Client: How can a small helical binder grip a site where greasy side chains lie among charged groups and exposed backbone? The target is an acetyltransferase from Gammaproteobacteria.

Target sequence: MVRAVEIKEALVTYQAIHHPMEKMFTVVLDQGHEAKVTYSQQGMVLHLDYSEVPEALRGKGYGGTMMEAVLHAIEQEGFKVVPECSYIKHYMDTHKDWAHLRAS

Starting minibinder: HNNRRREEERRLAHVLIYMYMMFLNRIGPESEENREILERMERYIEEYKRTGRFSEEALRYIEELERRPELRRLAEEYRRRYYGQ

The two are predicted to dock like this:
């Protein structure tokens, strides 16, 4: 039972796409909806200043999905993070696996 | 055809901006040559933002940039990660 659920979850993957021109990351979610995180840059530090999950998907856990995908992409690109958006700050405060990305 | 060309240039603009942000921040304007490269990239990026297109001069310069090993690696990284190339 648990293994079957884990297998289904492993088949659903979410990848962040980096849009340097718009200074944002987007994550395609379910049903054609898209989450986004915007930033401003100072050197190799991204100040994450806004995040949005579409209203239709709020309250369903997609905020965490968005954050995991975006922080993974940021880590792969070699940036550090200053969370300026309150949601992102709270997420990183409560998900210590990402503490190593904090710029300070 | 026009939409395809515009989409190709939009993708190239993202590659160029990625190259710019990584070159500026990992290497920086440490030499006169690097400063000149960064300034030209800035000009062509701003031109693209203003007009939605790259001039022939900009396209040729981007090709020259991608012949430099450091910048080629950045362009390849971005395309592979986000465009599947």
């Amino acid at each position: 039972m648990v293994r079957a659920v884990e297998i289904k979850e492993a088949l659903v993957t979410y990848q962040a796409i980096h849009h340097p021109m718009e200074k944002m990351f987007t994550v395609v979610l379910d049903q054609g909806h898209e989450a986004k995180v915007t930033y401003s840059q100072q050197g190799m530090v991204l100040h994450l200043d806004y995040s949005e999950v579409p209203e239709a998907l709020r309250g369903k856990g997609y905020g965490g999905t968005m954050m995991e995908a975006v922080l993974h992409a940021i880590e792969q690109e070699g940036f550090k993070v200053v969370p300026e958006c309150s949601y992102i700050k709270h997420y990183m405060d409560t998900h210590k696996d990402w503490a190593h990305l904090r710029a300070s | 055809h026009n939409n395809r060309r515009r989409e190709e240039e939009r993708r190239l603009a993202h590659v160029l901006i990625y190259m710019y942000m990584m070159f500026l921040n990992r290497i920086g304007p440490e030499s006169e040559e690097n400063r000149e490269i960064l300034e030209r990239m800035e000009r062509y990026i701003e031109e693209y933002k203003r007009t939605g297109r790259f001039s022939e001069e900009a396209l040729r310069y981007i090709e020259e940039l991608e012949r430099r090993p450091e910048l080629r690696r950045l362009a390849e990284e971005y395309r592979r990660r986000y465009y599947g190339q």

Consultant: It has to cover nonpolar surface without leaving buried polar groups short of hydrogen bonds. Every structure here, and every gain, loss or tie, is a computational estimate rather than a measurement.

Client: In the binder's first helix, His14 rests against target His19, Pro20 and Met21. What does His14→Arg do?

Consultant: Predicted affinity falls, and the starting design remains the reference. The mutant has no reliable placement on the target. Arginine may be too long for this spot.

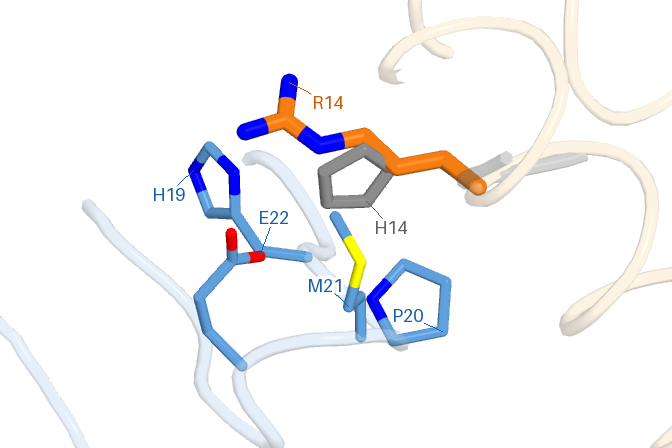
Binder His14→Arg near target His19, Pro20, Met21 and Glu22, with the old side chain gray, the new one orange and target residues blue. These views use one predicted model apiece and draw its polar contacts as dashes; some don't hold up in repeat predictions, and the text doesn't count them.

Client: Binder Met22, on the same helix, touches target Glu77 and Phe79. What about Met22→Tyr?

Consultant: It scores far below the reference, with no dependable bound arrangement. A rigid ring probably cannot fit where flexible methionine does.

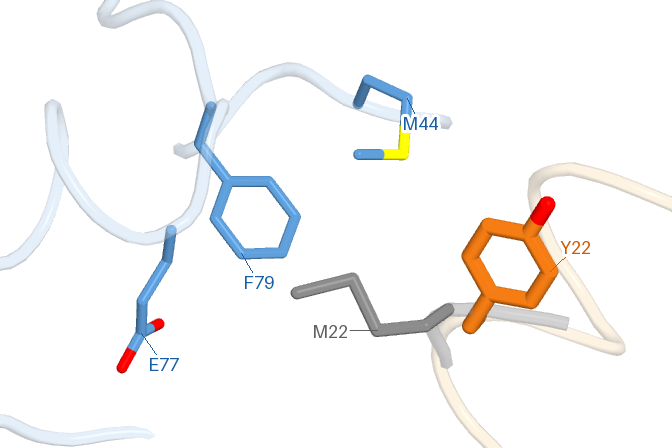
Binder Met22→Tyr beside target Met44, Glu77 and Phe79.

Client: And binder His14→Asn, at the contact with target His19, Pro20 and Met21?

Consultant: This ranks higher and becomes the reference. Asn14 gives up target His19, keeps Pro20 and hydrogen-bonds to the backbone of Met21. A compact amide seems well sized to reach that main chain.

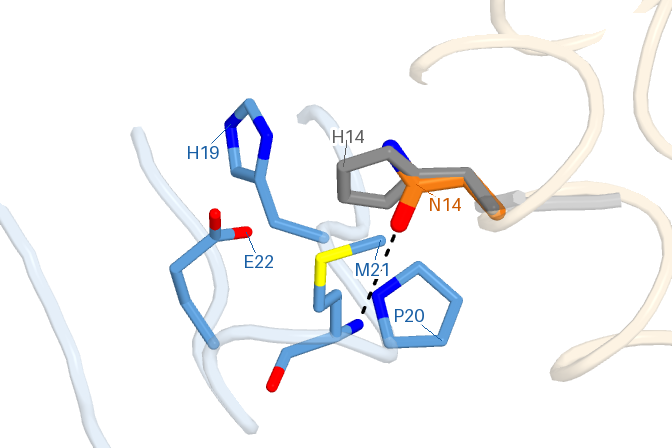
Binder His14→Asn with target His19, Pro20, Met21 and Glu22.

Client: In the binder's fourth helix, Tyr78 hydrogen-bonds to the backbone of target His18 and leans on Pro20. How does Tyr78→His fare?

Consultant: The calculation strongly disfavors it and finds no convincing complex. Histidine can donate a hydrogen bond, but probably cannot reach as far as the tyrosine hydroxyl.

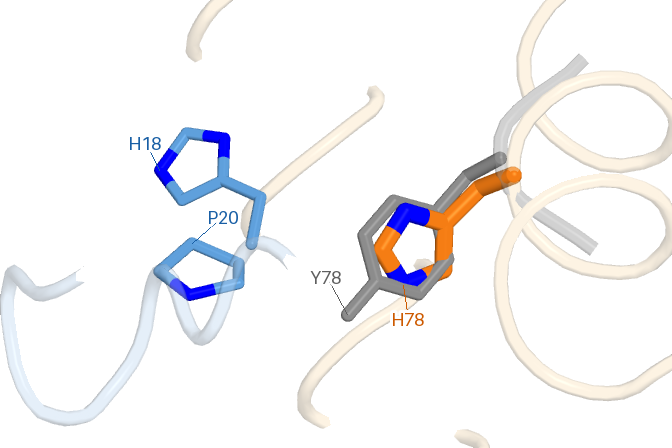
Binder Tyr78→His beside target His18 and Pro20.

Client: Suppose the binder takes Asn14→Glu, Met21→Ile and Arg81→Tyr. Asn14 has its backbone bond, binder Met21 meets target His18, Gln41 and Phe79, and Arg81 grazes target Gln76 and Glu77.

Consultant: Predicted affinity falls sharply, and the docking is uncertain. Glutamate cannot donate a hydrogen bond as asparagine can, and isoleucine lacks methionine's reach, but no single change can be blamed.

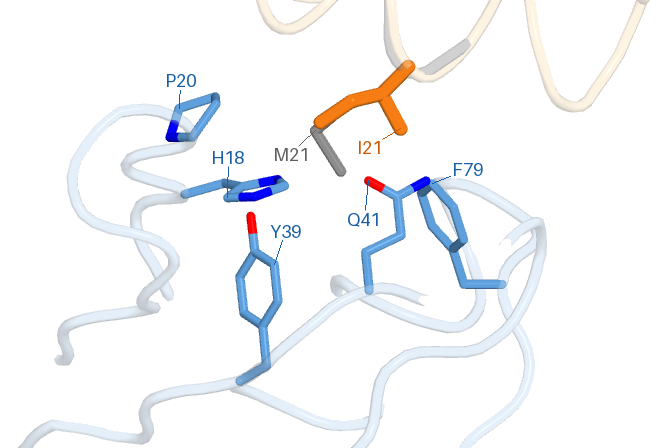
Binder Met21→Ile, overlaid on the earlier pose, among target His18, Pro20, Tyr39, Gln41 and Phe79.

Client: What of binder Tyr18→Arg, Met22→His and Asn25→Met? Tyr18 touches target Glu77, Met22 touches target Glu77 and Phe79, and Asn25 meets target Met44.

Consultant: The mutant ranks far lower and has no settled position. Arginine near glutamate looks attractive, but replacing neighbors along one helical face may spoil their shared fit.

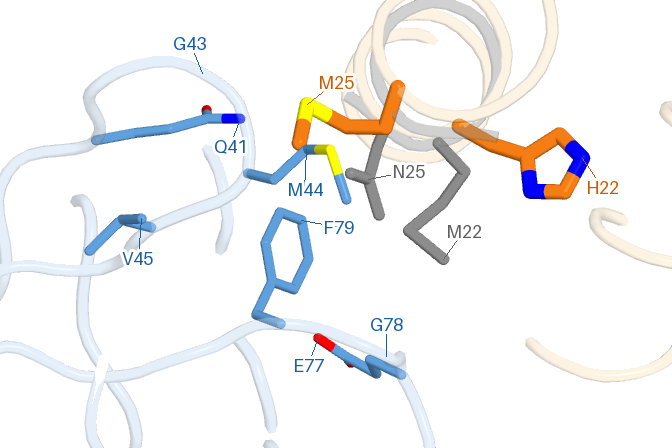
Binder Asn25→Met and Met22→His, overlaid on the earlier pose, near target Gly43, Met44, Glu77 and Phe79.

Client: And binder Ala13→Leu, Glu77→Lys and Arg81→Ser? Ala13 just brushes target Met21, binder Glu77 brushes target Gln76, and Arg81 skims target Gln76 and Glu77.

Consultant: Together they score far below the reference, without a trustworthy binding geometry. Such light contacts do not explain so large a loss.

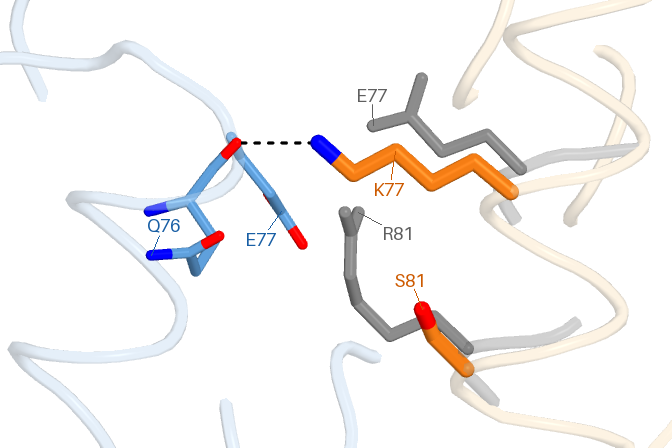
Binder Glu77→Lys and Arg81→Ser near target Gln76 and Glu77.

Client: Binder Ile17, in the first helix, lies against target Pro20 and Met21. What happens with Ile17→Val?

Consultant: Predicted affinity rises, making this the reference. Val17 keeps both contacts, while binder Tyr18 and Met21 now also reach target Pro20. Trimming one carbon may let the helix settle closer.

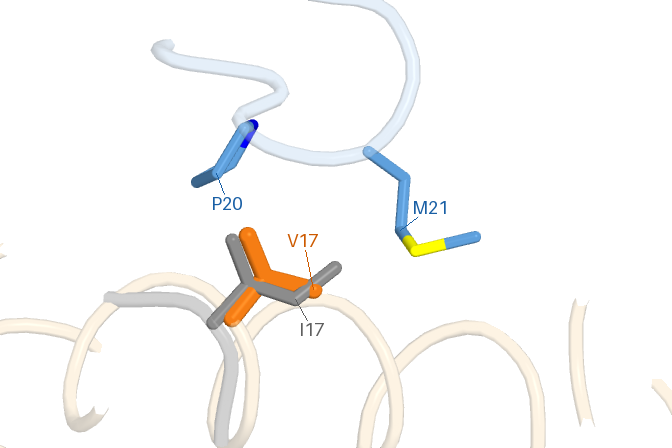
Binder Ile17→Val against target Pro20 and Met21.

Client: Consider binder Asn25→Asp, Ile45→Ala and Tyr78→Phe. Asn25 touches target Gly43 and Met44, bonding to the glycine's backbone. Ile45, in the second helix, grazes target Met21, and Tyr78 holds the target's His18 backbone and Pro20.

Consultant: This is heavily disfavored, and no clear pose emerges. Aspartate and phenylalanine each remove a hydrogen-bond donor, while alanine could loosen the binder's core. Any of these might contribute.

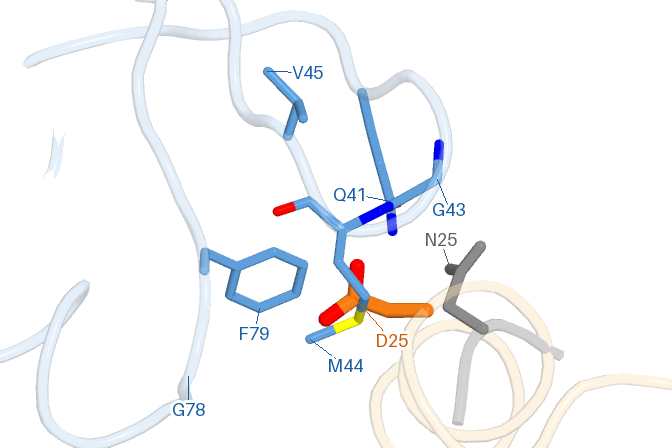
Binder Asn25→Asp, overlaid on the earlier pose, near target Gln41, Gly43, Met44 and Phe79.

Client: How about binder Glu9→Gln, Leu12→Ile and Met22→Gln? Only Met22 has steady partners, target Glu77 and Phe79.

Consultant: The mutant ranks about level, so the reference stays. Gln22 keeps target Phe79 and hydrogen-bonds to the Glu77 backbone, while the other new residues stay out of contact. Binder Met21 gains target Tyr39, but it and binder Tyr18 lose target Pro20. These shifts may cancel.

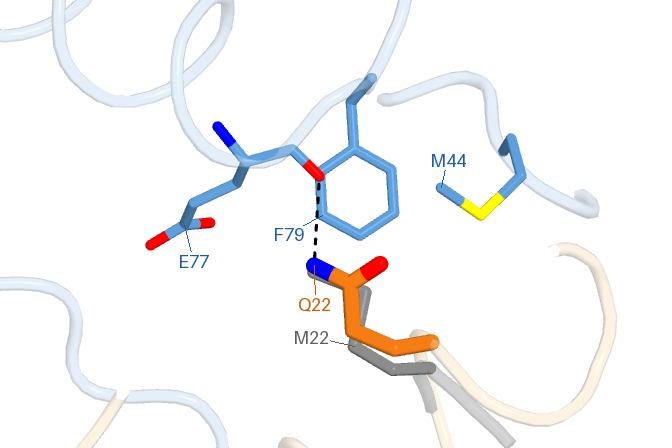
Binder Met22→Gln with target Met44, Glu77 and Phe79.

Client: Binder Tyr82, in the fourth helix, sits against target Ile17, His18 and Glu77, and hydrogen-bonds to that glutamate. What does Tyr82→Met do?

Consultant: Predicted affinity falls steeply, leaving the placement unresolved. Methionine supplies neither the flat ring nor the hydroxyl, and either loss could matter.

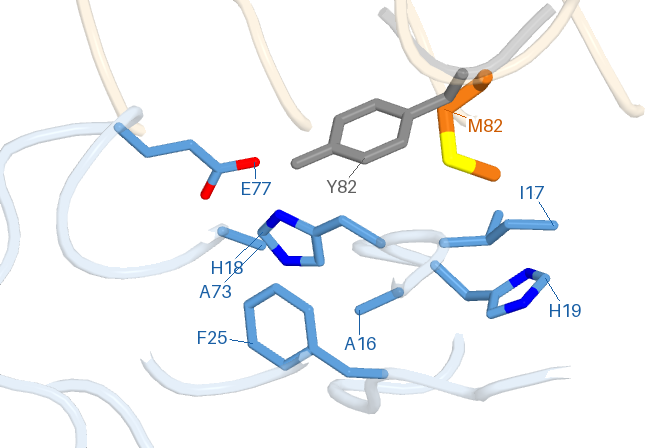
Binder Tyr82→Met, overlaid on the earlier pose, near target Ile17, His18, Phe25, Ala73 and Glu77.

Client: And binder Tyr82→Ile, facing the same target Ile17, His18 and Glu77?

Consultant: It too ranks far lower, with no credible docking. Hydrophobic character alone, whether flexible or branched, appears insufficient here.

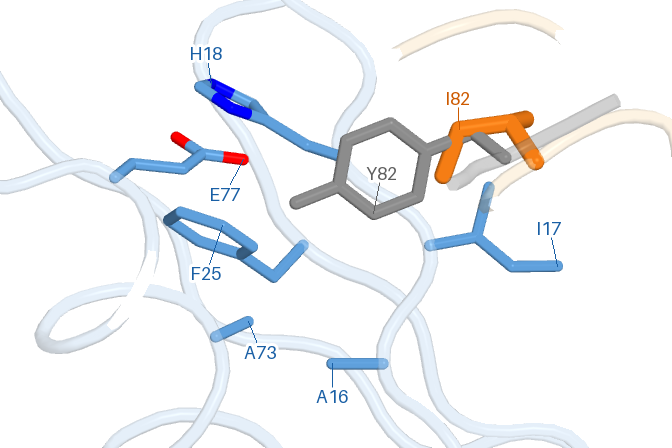
Binder Tyr82→Ile near target Ile17, His18, Phe25, Ala73 and Glu77.

Client: What about binder Val17→Tyr, Met22→Tyr and Arg26→Glu? Val17 covers target Pro20 and Met21, Met22 meets target Glu77 and Phe79, and Arg26 bonds to that glutamate's backbone.

Consultant: The combination scores far below the reference. Tyr17 keeps its partners and adds a hydrogen bond to target Lys23, but Tyr22 loses steady contact, and Glu26 trades the backbone bond for contact with target Met44. Tyr22 is a plausible culprit, since it is also strongly disfavored alone.

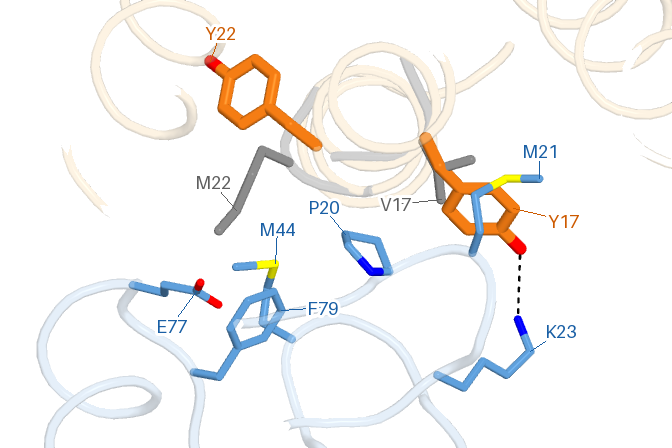
Binder Val17→Tyr and Met22→Tyr with target Pro20, Met21, Lys23, Met44, Glu77 and Phe79.

Client: Binder Leu24, in the first helix, has no lasting contact with the target. What comes of Leu24→Lys?

Consultant: The calculation favors it, and it becomes the reference. Lys24 has no steady partner either, so contacts do not explain the gain. Lysine may simply suit the binder's own surface better.

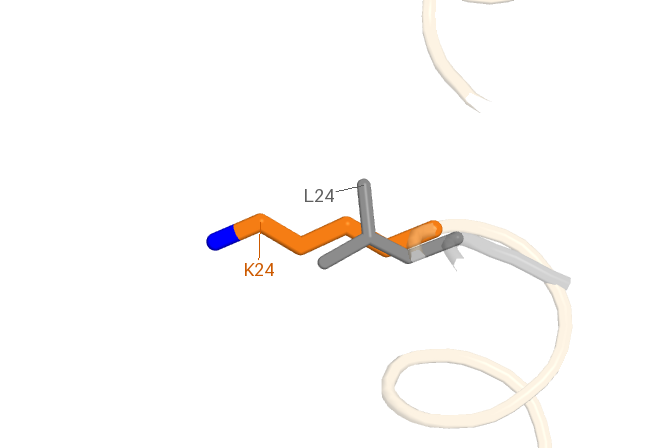
Binder Leu24→Lys, with no target residue near enough to draw.

Client: Its neighbor Phe23 also lacks a regular target contact. And Phe23→Tyr?

Consultant: Predicted affinity is essentially unchanged, and the change is not kept. Tyr23 stays off the interface, where an extra hydroxyl presumably matters little.

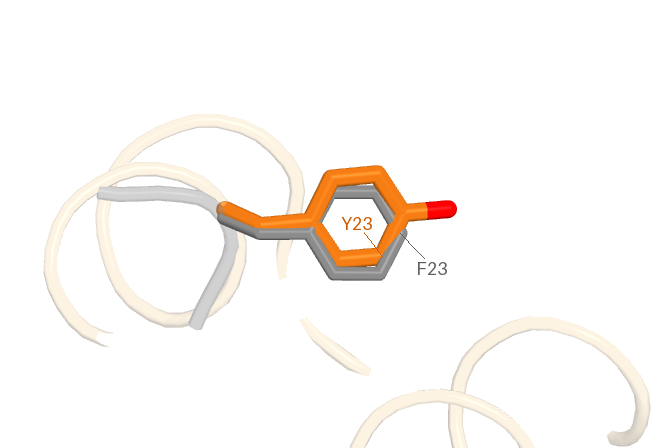
Binder Phe23→Tyr, with no target residue within drawing range.

Client: In the current reference, binder Arg81 rests on target Gln76. How does Arg81→His compare?

Consultant: It ranks lower. His81 only skims target Gln76, which suggests that arginine's length helps span this gap.

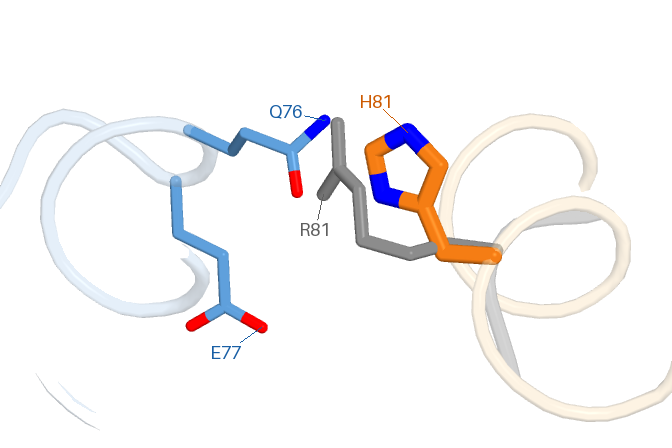
Binder Arg81→His beside target Gln76 and Glu77.

Client: Take binder Val15→Ile, Arg26→Lys and Leu38→Ile. Arg26 bonds to the backbone of target Glu77, while Val15 and the second helix's Leu38 have no stable target partners.

Consultant: This mutant scores above the reference and replaces it. Lys26 drops the bond and lies against target Met44, and binder Tyr18 gains target His18. Neither isoleucine engages the target, though they might adjust the binder's internal packing. The credit belongs to the set.

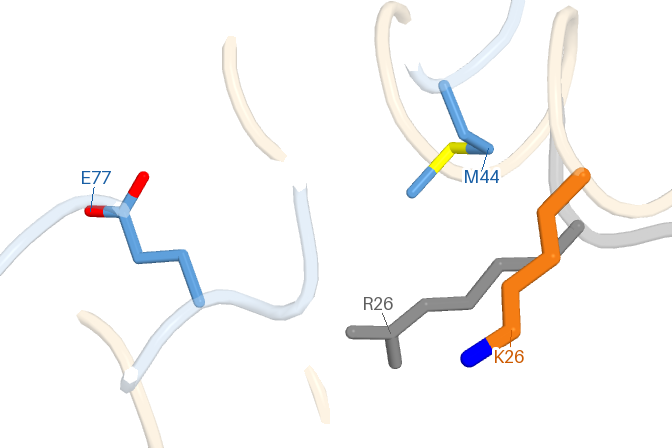
Binder Arg26→Lys with target Met44 and Glu77.

Client: What about binder Tyr78→Lys, where the tyrosine bonds to the target's His18 backbone and covers Pro20?

Consultant: Predicted affinity falls a long way, and the model cannot place the binder with assurance. Lysine offers a donor, but probably cannot stand in for a rigid ring that both aims a hydroxyl and covers proline.

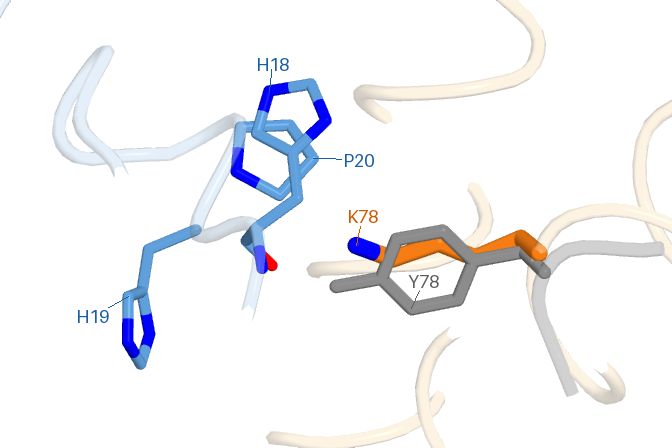
Binder Tyr78→Lys, overlaid on the earlier pose, near target His18, His19 and Pro20.

Client: Which design ranks highest overall?

Consultant: The binder carrying His14→Asn, Val15→Ile, Ile17→Val, Leu24→Lys, Arg26→Lys and Leu38→Ile. It ranks far above the start, and its interface is predicted with confidence.

Final sequence: HNNRRREEERRLANILVYMYMMFKNKIGPESEENREIIERMERYIEEYKRTGRFSEEALRYIEELERRPELRRLAEEYRRRYYGQ

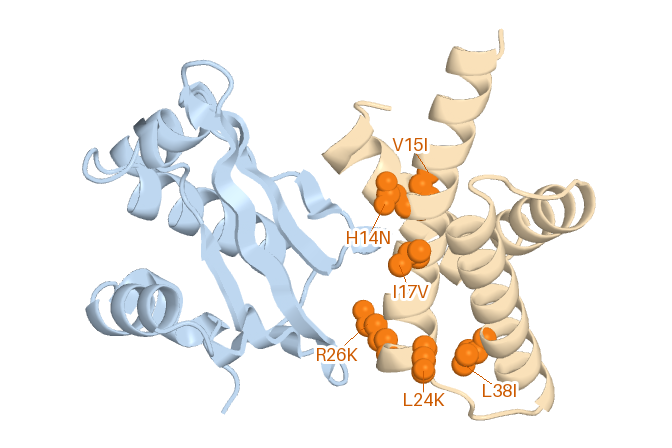
The whole final complex, with the target pale blue, the binder pale orange and side chains that differ from the start as orange spheres.

Client: So what does this target want from a binder?

Consultant: The predictions favor close packing around target Pro20, Met21 and Phe79, supported by hydrogen bonds to exposed backbone. On the binder's first helix, that means a short amide at 14 and a small branched hydrophobe at 17. Binder Tyr18, Met21 and Asn25 extend that face, though none is changed in isolation. Position 22 appears to need a flexible, unbranched chain, either methionine or perhaps glutamine. Lysine is favored at 24, off the interface, and at 26 as part of a set.

On the fourth helix, the predictions favor tyrosines at 78 and 82, whose rings cover the target while their hydroxyls reach its His18 backbone and Glu77 respectively. They also prefer a long arginine at 81, beside target Gln76. They argue against replacing either tyrosine, and against arginine at 14, tyrosine at 22 or histidine at 81.